Interviewer: The target is the Phage-Barnase-EndoU-ColicinE5/D-RelE like nuclease 2 domain-containing protein from the Parcubacteria group.

Target sequence: MFDNNTHCPYYWIKERFVSPFGTIELTAEREKHIVLFHPEVRGQRKHVNATLAEPEVIRRSRFDPKVFILYRMISQGKYLAVVVKTNHRNFILTAYLTRNIQQS

Starting minibinder sequence: GRPLFAIELDVPPREAEQVPEIARRARRFFRKHPEVPARVRVDGRRVIVFAYVPPDEVDDVKMDLGASLAANGVSVDDIDLTIRRLPQ

Folding the sequences together gives this model.
């Protein structure tokens, strides 16, 4: 049994981060999502903290005004992107590595 | 009217099994946002979004699509997202 709870605690908070939006929460369900689908982010927790606390670029979603993508370079040409949903509570939707943050 | 763009998602061979899911999610994304008329085609390992969008918004559409795919369990790190303006 990989968890100690028989019901699904999607809202269980694993970690909280400081950011320009205030506190941003990482739920157990979103952590599992990141571990499963974005394993390249594993071991990048220091960079997740830095990206949320001091993003180099903030992009607001054109389609959902409560969604923001925060970027910070972690090596040459490679960025960590952290997608945040903001409301009365702010939470991480996902995180991934990318080489593209803007084209104009 | 608005110009037509192709937003191409070039899926690497090791992620080829994701192509149907990427197409499905891209279709869902644009169904939720009818202000951007779009159609999605699959061509081998490429998922191609044909979208009518102002030129100053197309990068935002591409980036929002990428973020939505990532949020919904698509491994996007190695997917190359490119934009091409189409004639007429």
């Amino acid at each position: 049994m990989f968890d100690n709870n028989t019901h699904c605690p999607y809202y269980w908070i694993k970690e909280r981060f400081v950011s320009p939006f205030g506190t941003i929460e990482l739920t157990a369900e979103r952590e599992k999502h990141i571990v499963l689908f974005h394993p390249e982010v594993r071991g990048q927790r220091k960079h997740v903290n830095a990206t949320l606390a001091e993003p180099e670029v903030i992009r607001r979603s054109r389609f959902d005004p409560k969604v923001f993508i925060l970027y910070r370079m972690i090596s040459q040409g490679k960025y960590l992107a952290v997608v945040v949903k903001t409301n009365h509570r702010n939470f991480i939707l996902t995180a991934y590595l990318t080489r593209n943050i803007q084209q104009s | 009217g608005r110009p037509l763009f192709a937003i191409e998602l070039d899926v690497p061979p090791r992620e080829a099994e994701q192509v149907p899911e990427i197409a499905r999610r891209a279709r869902r994304f644009f169904r939720k946002h009818p202000e951007v008329p779009a159609r999605v085609r699959v061509d081998g390992r490429r998922v191609i979004v044909f979208a009518y969008v102002p030129p100053d918004e197309v990068d935002d559409v591409k980036m929002d699509l990428g973020a939505s795919l990532a949020a919904n369990g698509v491994s996007v790190d190695d997917i190359d997202l490119t934009i091409r303006r189409l004639p007429q």

Designer: All structures and outcomes here are model predictions, with no experimental test behind them.

Interviewer: What does G66M do in the binder's second helix?

Designer: Predicted affinity is much higher, and this variant becomes the template. Glycine made no steady contact, whereas methionine packs against target Y96 and N100. Binder M63 now reaches target N100 too. The gain may come from this packing and from methionine's greater preference for a helix.

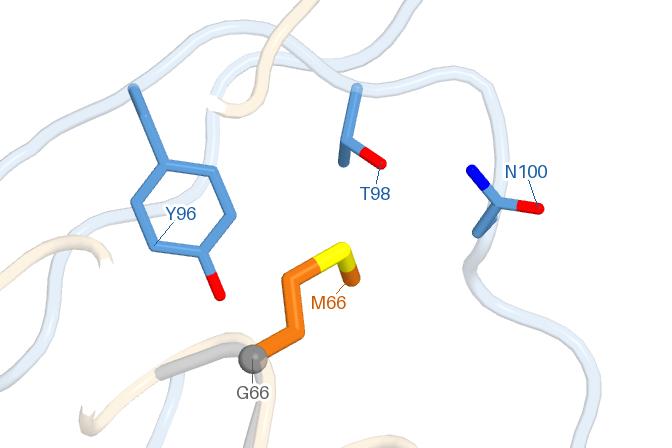
G66M beside target Y96, T98 and N100, with the old side chain gray, the new one orange and target residues blue. Only one of the repeated predictions is pictured each time, with dashes for its possible hydrogen bonds; the discussion ignores those that don't recur across predictions.

Interviewer: And M66Y, A71Q and D77Y together?

Designer: The calculation disfavors them, so the template stays. Tyrosine 66 keeps target Y96 but trades N100 for a hydrogen bond to T98. Glutamine 71 loses alanine's backbone hydrogen bond to target R30, while tyrosine 77 leaves target E40 and adds K78, T98 and R99. No single replacement can be blamed.

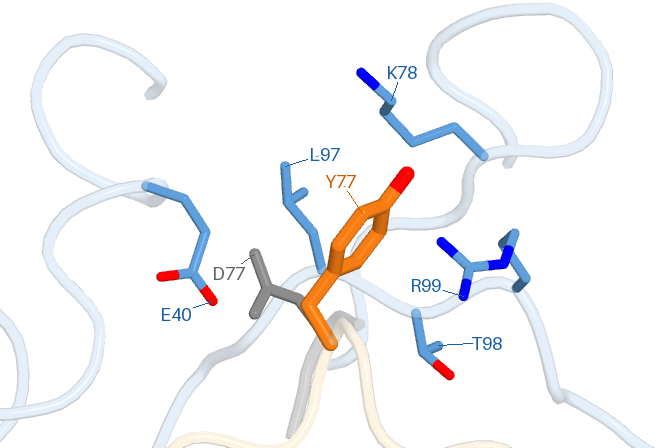
D77Y with target E40, K78, L97, T98 and R99.

Interviewer: What about M63P, in the second helix?

Designer: It is predicted to impair binding and is dropped. Methionine lay against target R59, Y71, N100 and I101, and proline keeps only R59. Proline also lacks the amide hydrogen that helps hold a helix together. These costs probably outweigh a new salt bridge between binder D56 and target R62.

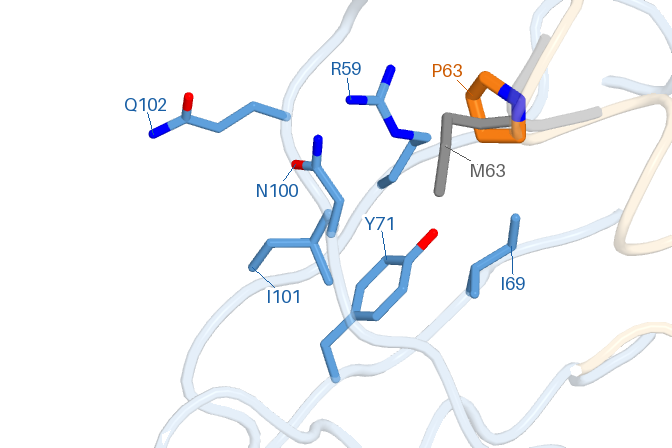
M63P with target R59, I69, Y71, N100, I101 and Q102.

Interviewer: How does A70Q fare, further along that helix?

Designer: Predicted affinity is lower, so alanine stays. Glutamine preserves the backbone hydrogen bonds to target H33, H38 and T94 and adds a hydrogen bond to H38. However, binder V76 and D77 lose their packing on target Y96 and L97, suggesting that the larger side chain displaces the following loop.

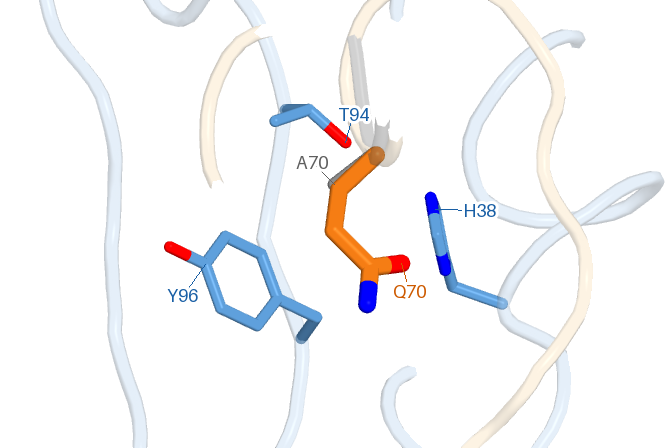
A70Q with target H38, T94 and Y96.

Interviewer: In that loop, what does D77E do?

Designer: It is predicted to be beneficial and joins the template. Both acids touch target L97 and sit near the like-charged E40. Glutamate, longer by one carbon, also forms a salt bridge with target K78, which plausibly explains the gain.

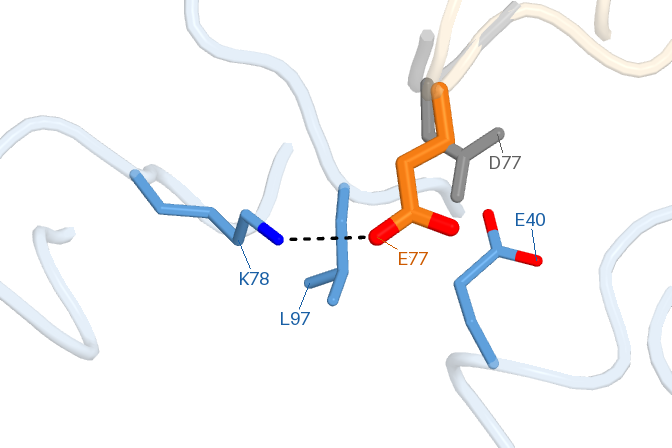
D77E with target E40, K78 and L97.

Interviewer: What happens with H33I, V61W and V76M?

Designer: The combination is predicted to be deleterious and is set aside. Binder positions 33 and 61 still touch target F63, tryptophan adds target R62, and methionine keeps valine's contact with target Y96. Yet binder V36 and D64 stop packing on F63, and binder M66 leaves Y96. Crowding is possible, but the three effects cannot be separated.

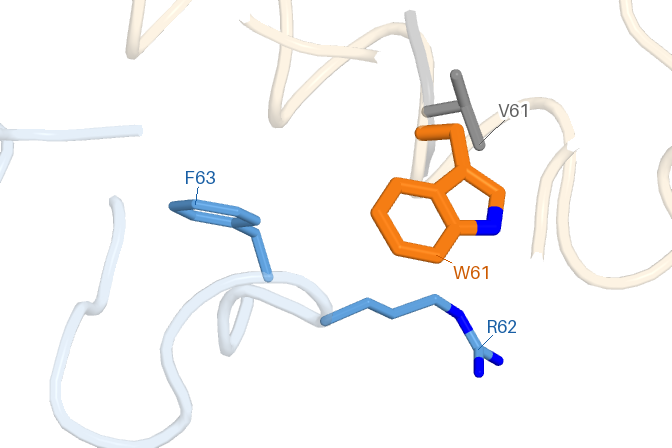
V61W with target R62 and F63.

Interviewer: And V76E alone, in the loop?

Designer: Predicted affinity falls sharply, so valine remains. Glutamate still touches target Y96, but binder A70 loses its backbone hydrogen bond to target T94. A charged group is probably a poor substitute for a hydrophobic one against this aromatic ring.

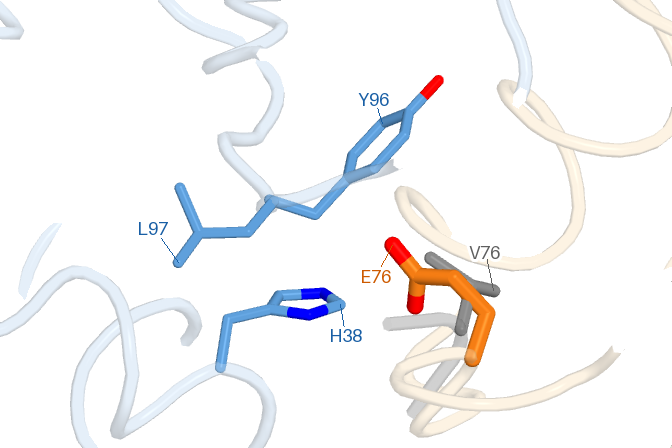
V76E with target H38, Y96 and L97.

Interviewer: How about E35L, E57Y and D64E?

Designer: They are strongly disfavored by the calculation, and none is kept. Leucine 35 loses glutamate's contact with target F63. Tyrosine 57 still touches target R62 but cannot form the salt bridge. Glutamate 64 retains aspartate's hydrogen bonds to target S61 and R62. Further away, binder M66, I79 and L81 all lose hold of target N100, so the penalty may have several sources.

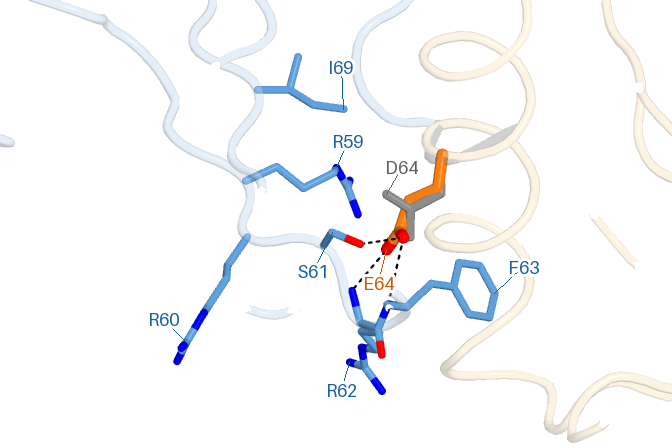
D64E with target R59, R60, S61, R62, F63 and I69.

Interviewer: What do the loop replacements H33R, E57D and E77F do together?

Designer: They are predicted to impair binding severely, leaving the template unchanged. Arginine 33 still touches target F63, and aspartate 57 keeps the salt bridge to target R62 without the packing. Phenylalanine 77 gains target T98 and R99 but gives up the K78 salt bridge. Backbone hydrogen bonds from binder A70 to target T94 and binder I79 to target N100 also disappear. Again, no one cause is isolated.

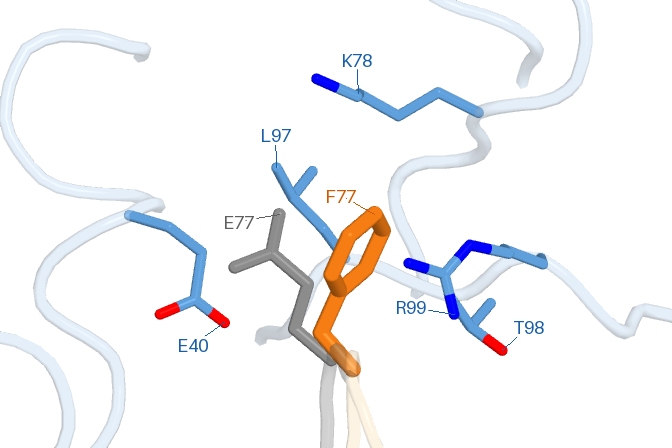
E77F with target E40, K78, L97, T98 and R99.

Interviewer: What about R25Q, in the first helix?

Designer: It is predicted to be neutral and is not adopted. Neither side chain contacts the target steadily, which fits the lack of effect.

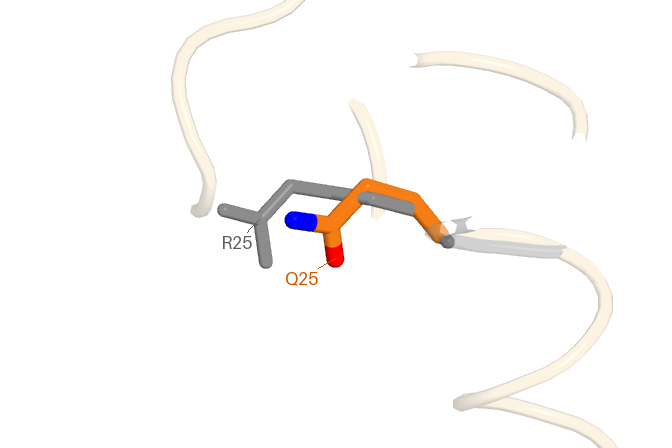
R25Q, with no target residue near enough to be drawn.

Interviewer: Back in the second helix, how does M66V compare?

Designer: The calculation disfavors it, so methionine stays. Valine touches target Y96 but no longer reaches N100, and binder I79 loses its backbone hydrogen bond to that same residue. Valine's shorter reach and weaker helix preference could both contribute.

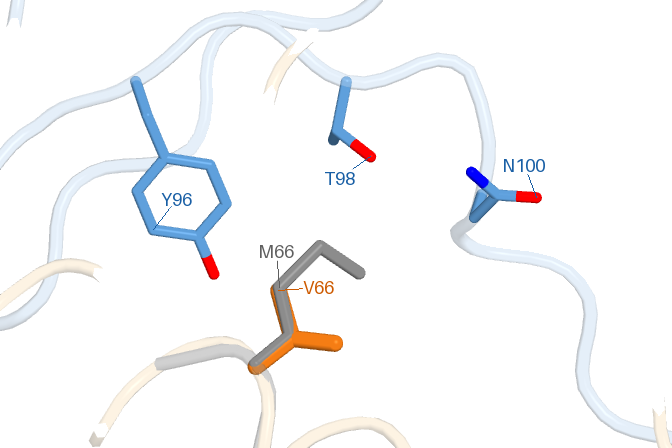
M66V with target Y96, T98 and N100.

Interviewer: And F5Y, K62A and G73D together?

Designer: Predicted affinity is higher, and all three enter the template. Position 5, in the binder's first strand, and 62, in its second helix, make no steady contact before or after. In the loop, glycine 73 only grazed target H33 and F37, whereas aspartate hydrogen-bonds to the histidine and packs on the phenylalanine. Binder D59 and L81 gain hydrogen bonds to target Q103, although binder M66 loses its packing on target Y96 and N100. Aspartate is a plausible contributor, but the credit belongs to the set.

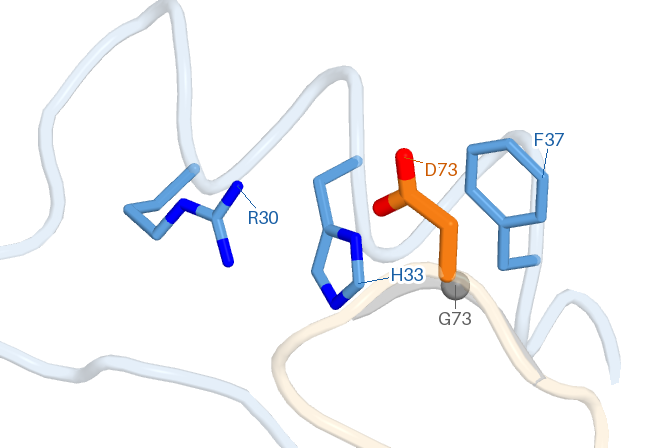
G73D with target R30, H33 and F37.

Interviewer: What does A71N do, late in the second helix?

Designer: It is predicted to be highly deleterious and is discarded. Alanine packed on target T94 and made a backbone hydrogen bond to target R30. Asparagine has no steady contact, the binder shifts position, and its D59 and L81 lose their hydrogen bonds to target Q103. The site seems too tight for a larger polar group.

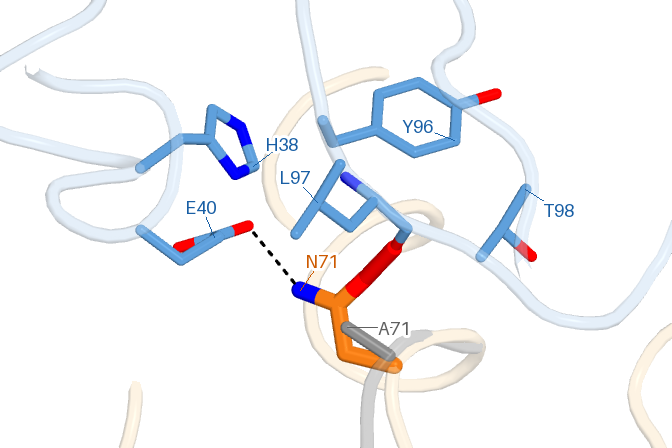
A71N with target H38, E40, Y96, L97 and T98, the old binder overlaid on the new pose.

Interviewer: And I79S, in the loop after that helix?

Designer: Predicted affinity is far lower, so isoleucine stays. Its backbone hydrogen bond to target N100 gives way to a glancing contact. Binder V76 also leaves target Y96, and binder E77 loses its salt bridge to target K78. Since serine has the same backbone atoms, the isoleucine side chain probably holds the loop in shape.

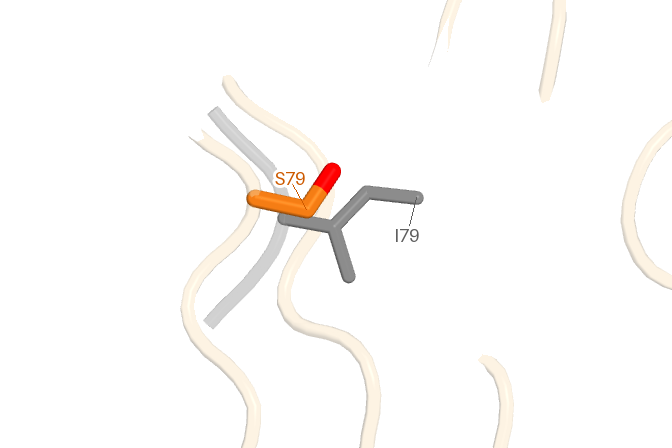
I79S, with no target residue within drawing range.

Interviewer: What about H33F, in a binder loop?

Designer: Predicted affinity is about the same, and the template keeps histidine. Both rings pack against target F63, so either seems adequate.

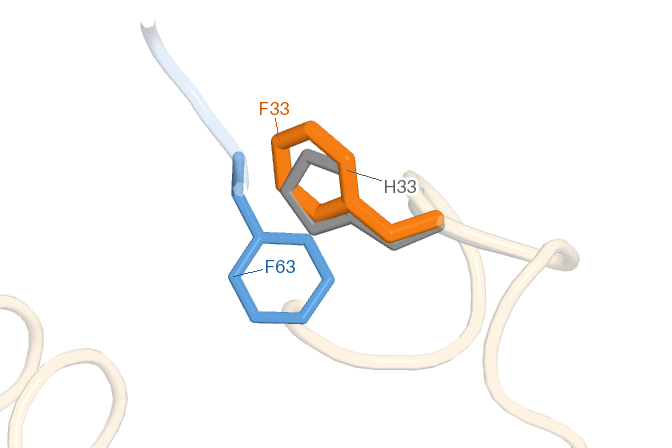
H33F with target F63.

Interviewer: How does A67L fare, in the second helix?

Designer: The calculation strongly disfavors it, and alanine is retained. Leucine adds target V83 to the existing contact with I69, but binder A71 loses its packing on target T94, and binder D59 on target Q102. The extra bulk may keep the helix from seating closely.

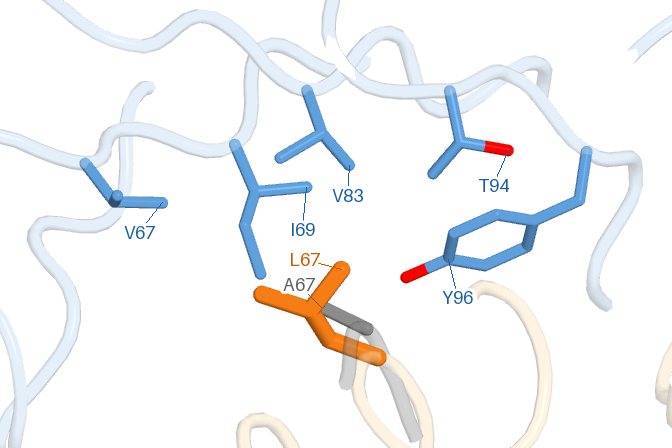
A67L with target V67, I69, V83, T94 and Y96.

Interviewer: Which design is best overall?

Designer: The one carrying G66M, D77E, F5Y, K62A and G73D. Its predicted affinity is far higher than that of the starting design, and its interface is modelled with confidence.

Final sequence: GRPLYAIELDVPPREAEQVPEIARRARRFFRKHPEVPARVRVDGRRVIVFAYVPPDEVDDVAMDLMASLAANDVSVEDIDLTIRRLPQ

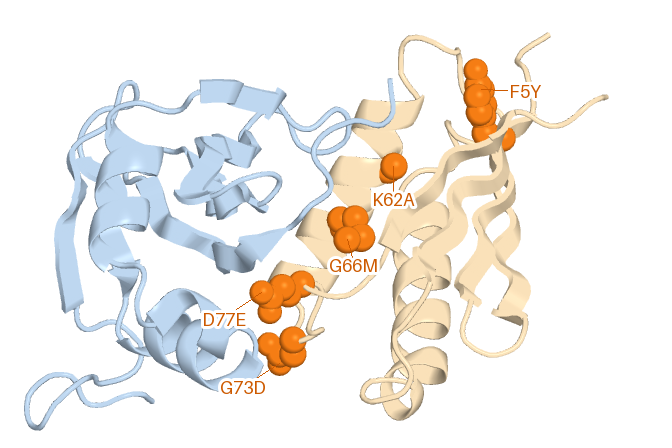
The final complex, with the target pale blue, the binder pale orange and side chains that differ from the start as orange spheres.

Interviewer: What does this target want from a binder?

Designer: The predictions favor a closely seated helix with alanines at binder positions 67, 70 and 71, facing target I69, Y96 and T94. Methionine is preferred at 63, against target R59, N100 and I101, and at 66, although its direct contacts there do not persist in the final design.

In the following loop, they favor valine at 76 against target Y96, glutamate at 77 reaching target K78, and isoleucine at 79, probably as support. Aspartate at 73, beside target H33 and F37, is supported only as part of a set.

Elsewhere in the model, binder F29, H33, V36 and V61 surround target F63, with phenylalanine also tolerated at 33. Binder E57 and D60 pair with target R62, D60 also with target R59, and binder D64 hydrogen-bonds to target S61.

The calculations argue against enlarging those three alanines, putting proline at 63, charging position 76 or making 79 small and polar. Extra contacts at one position often fail to compensate for those lost elsewhere.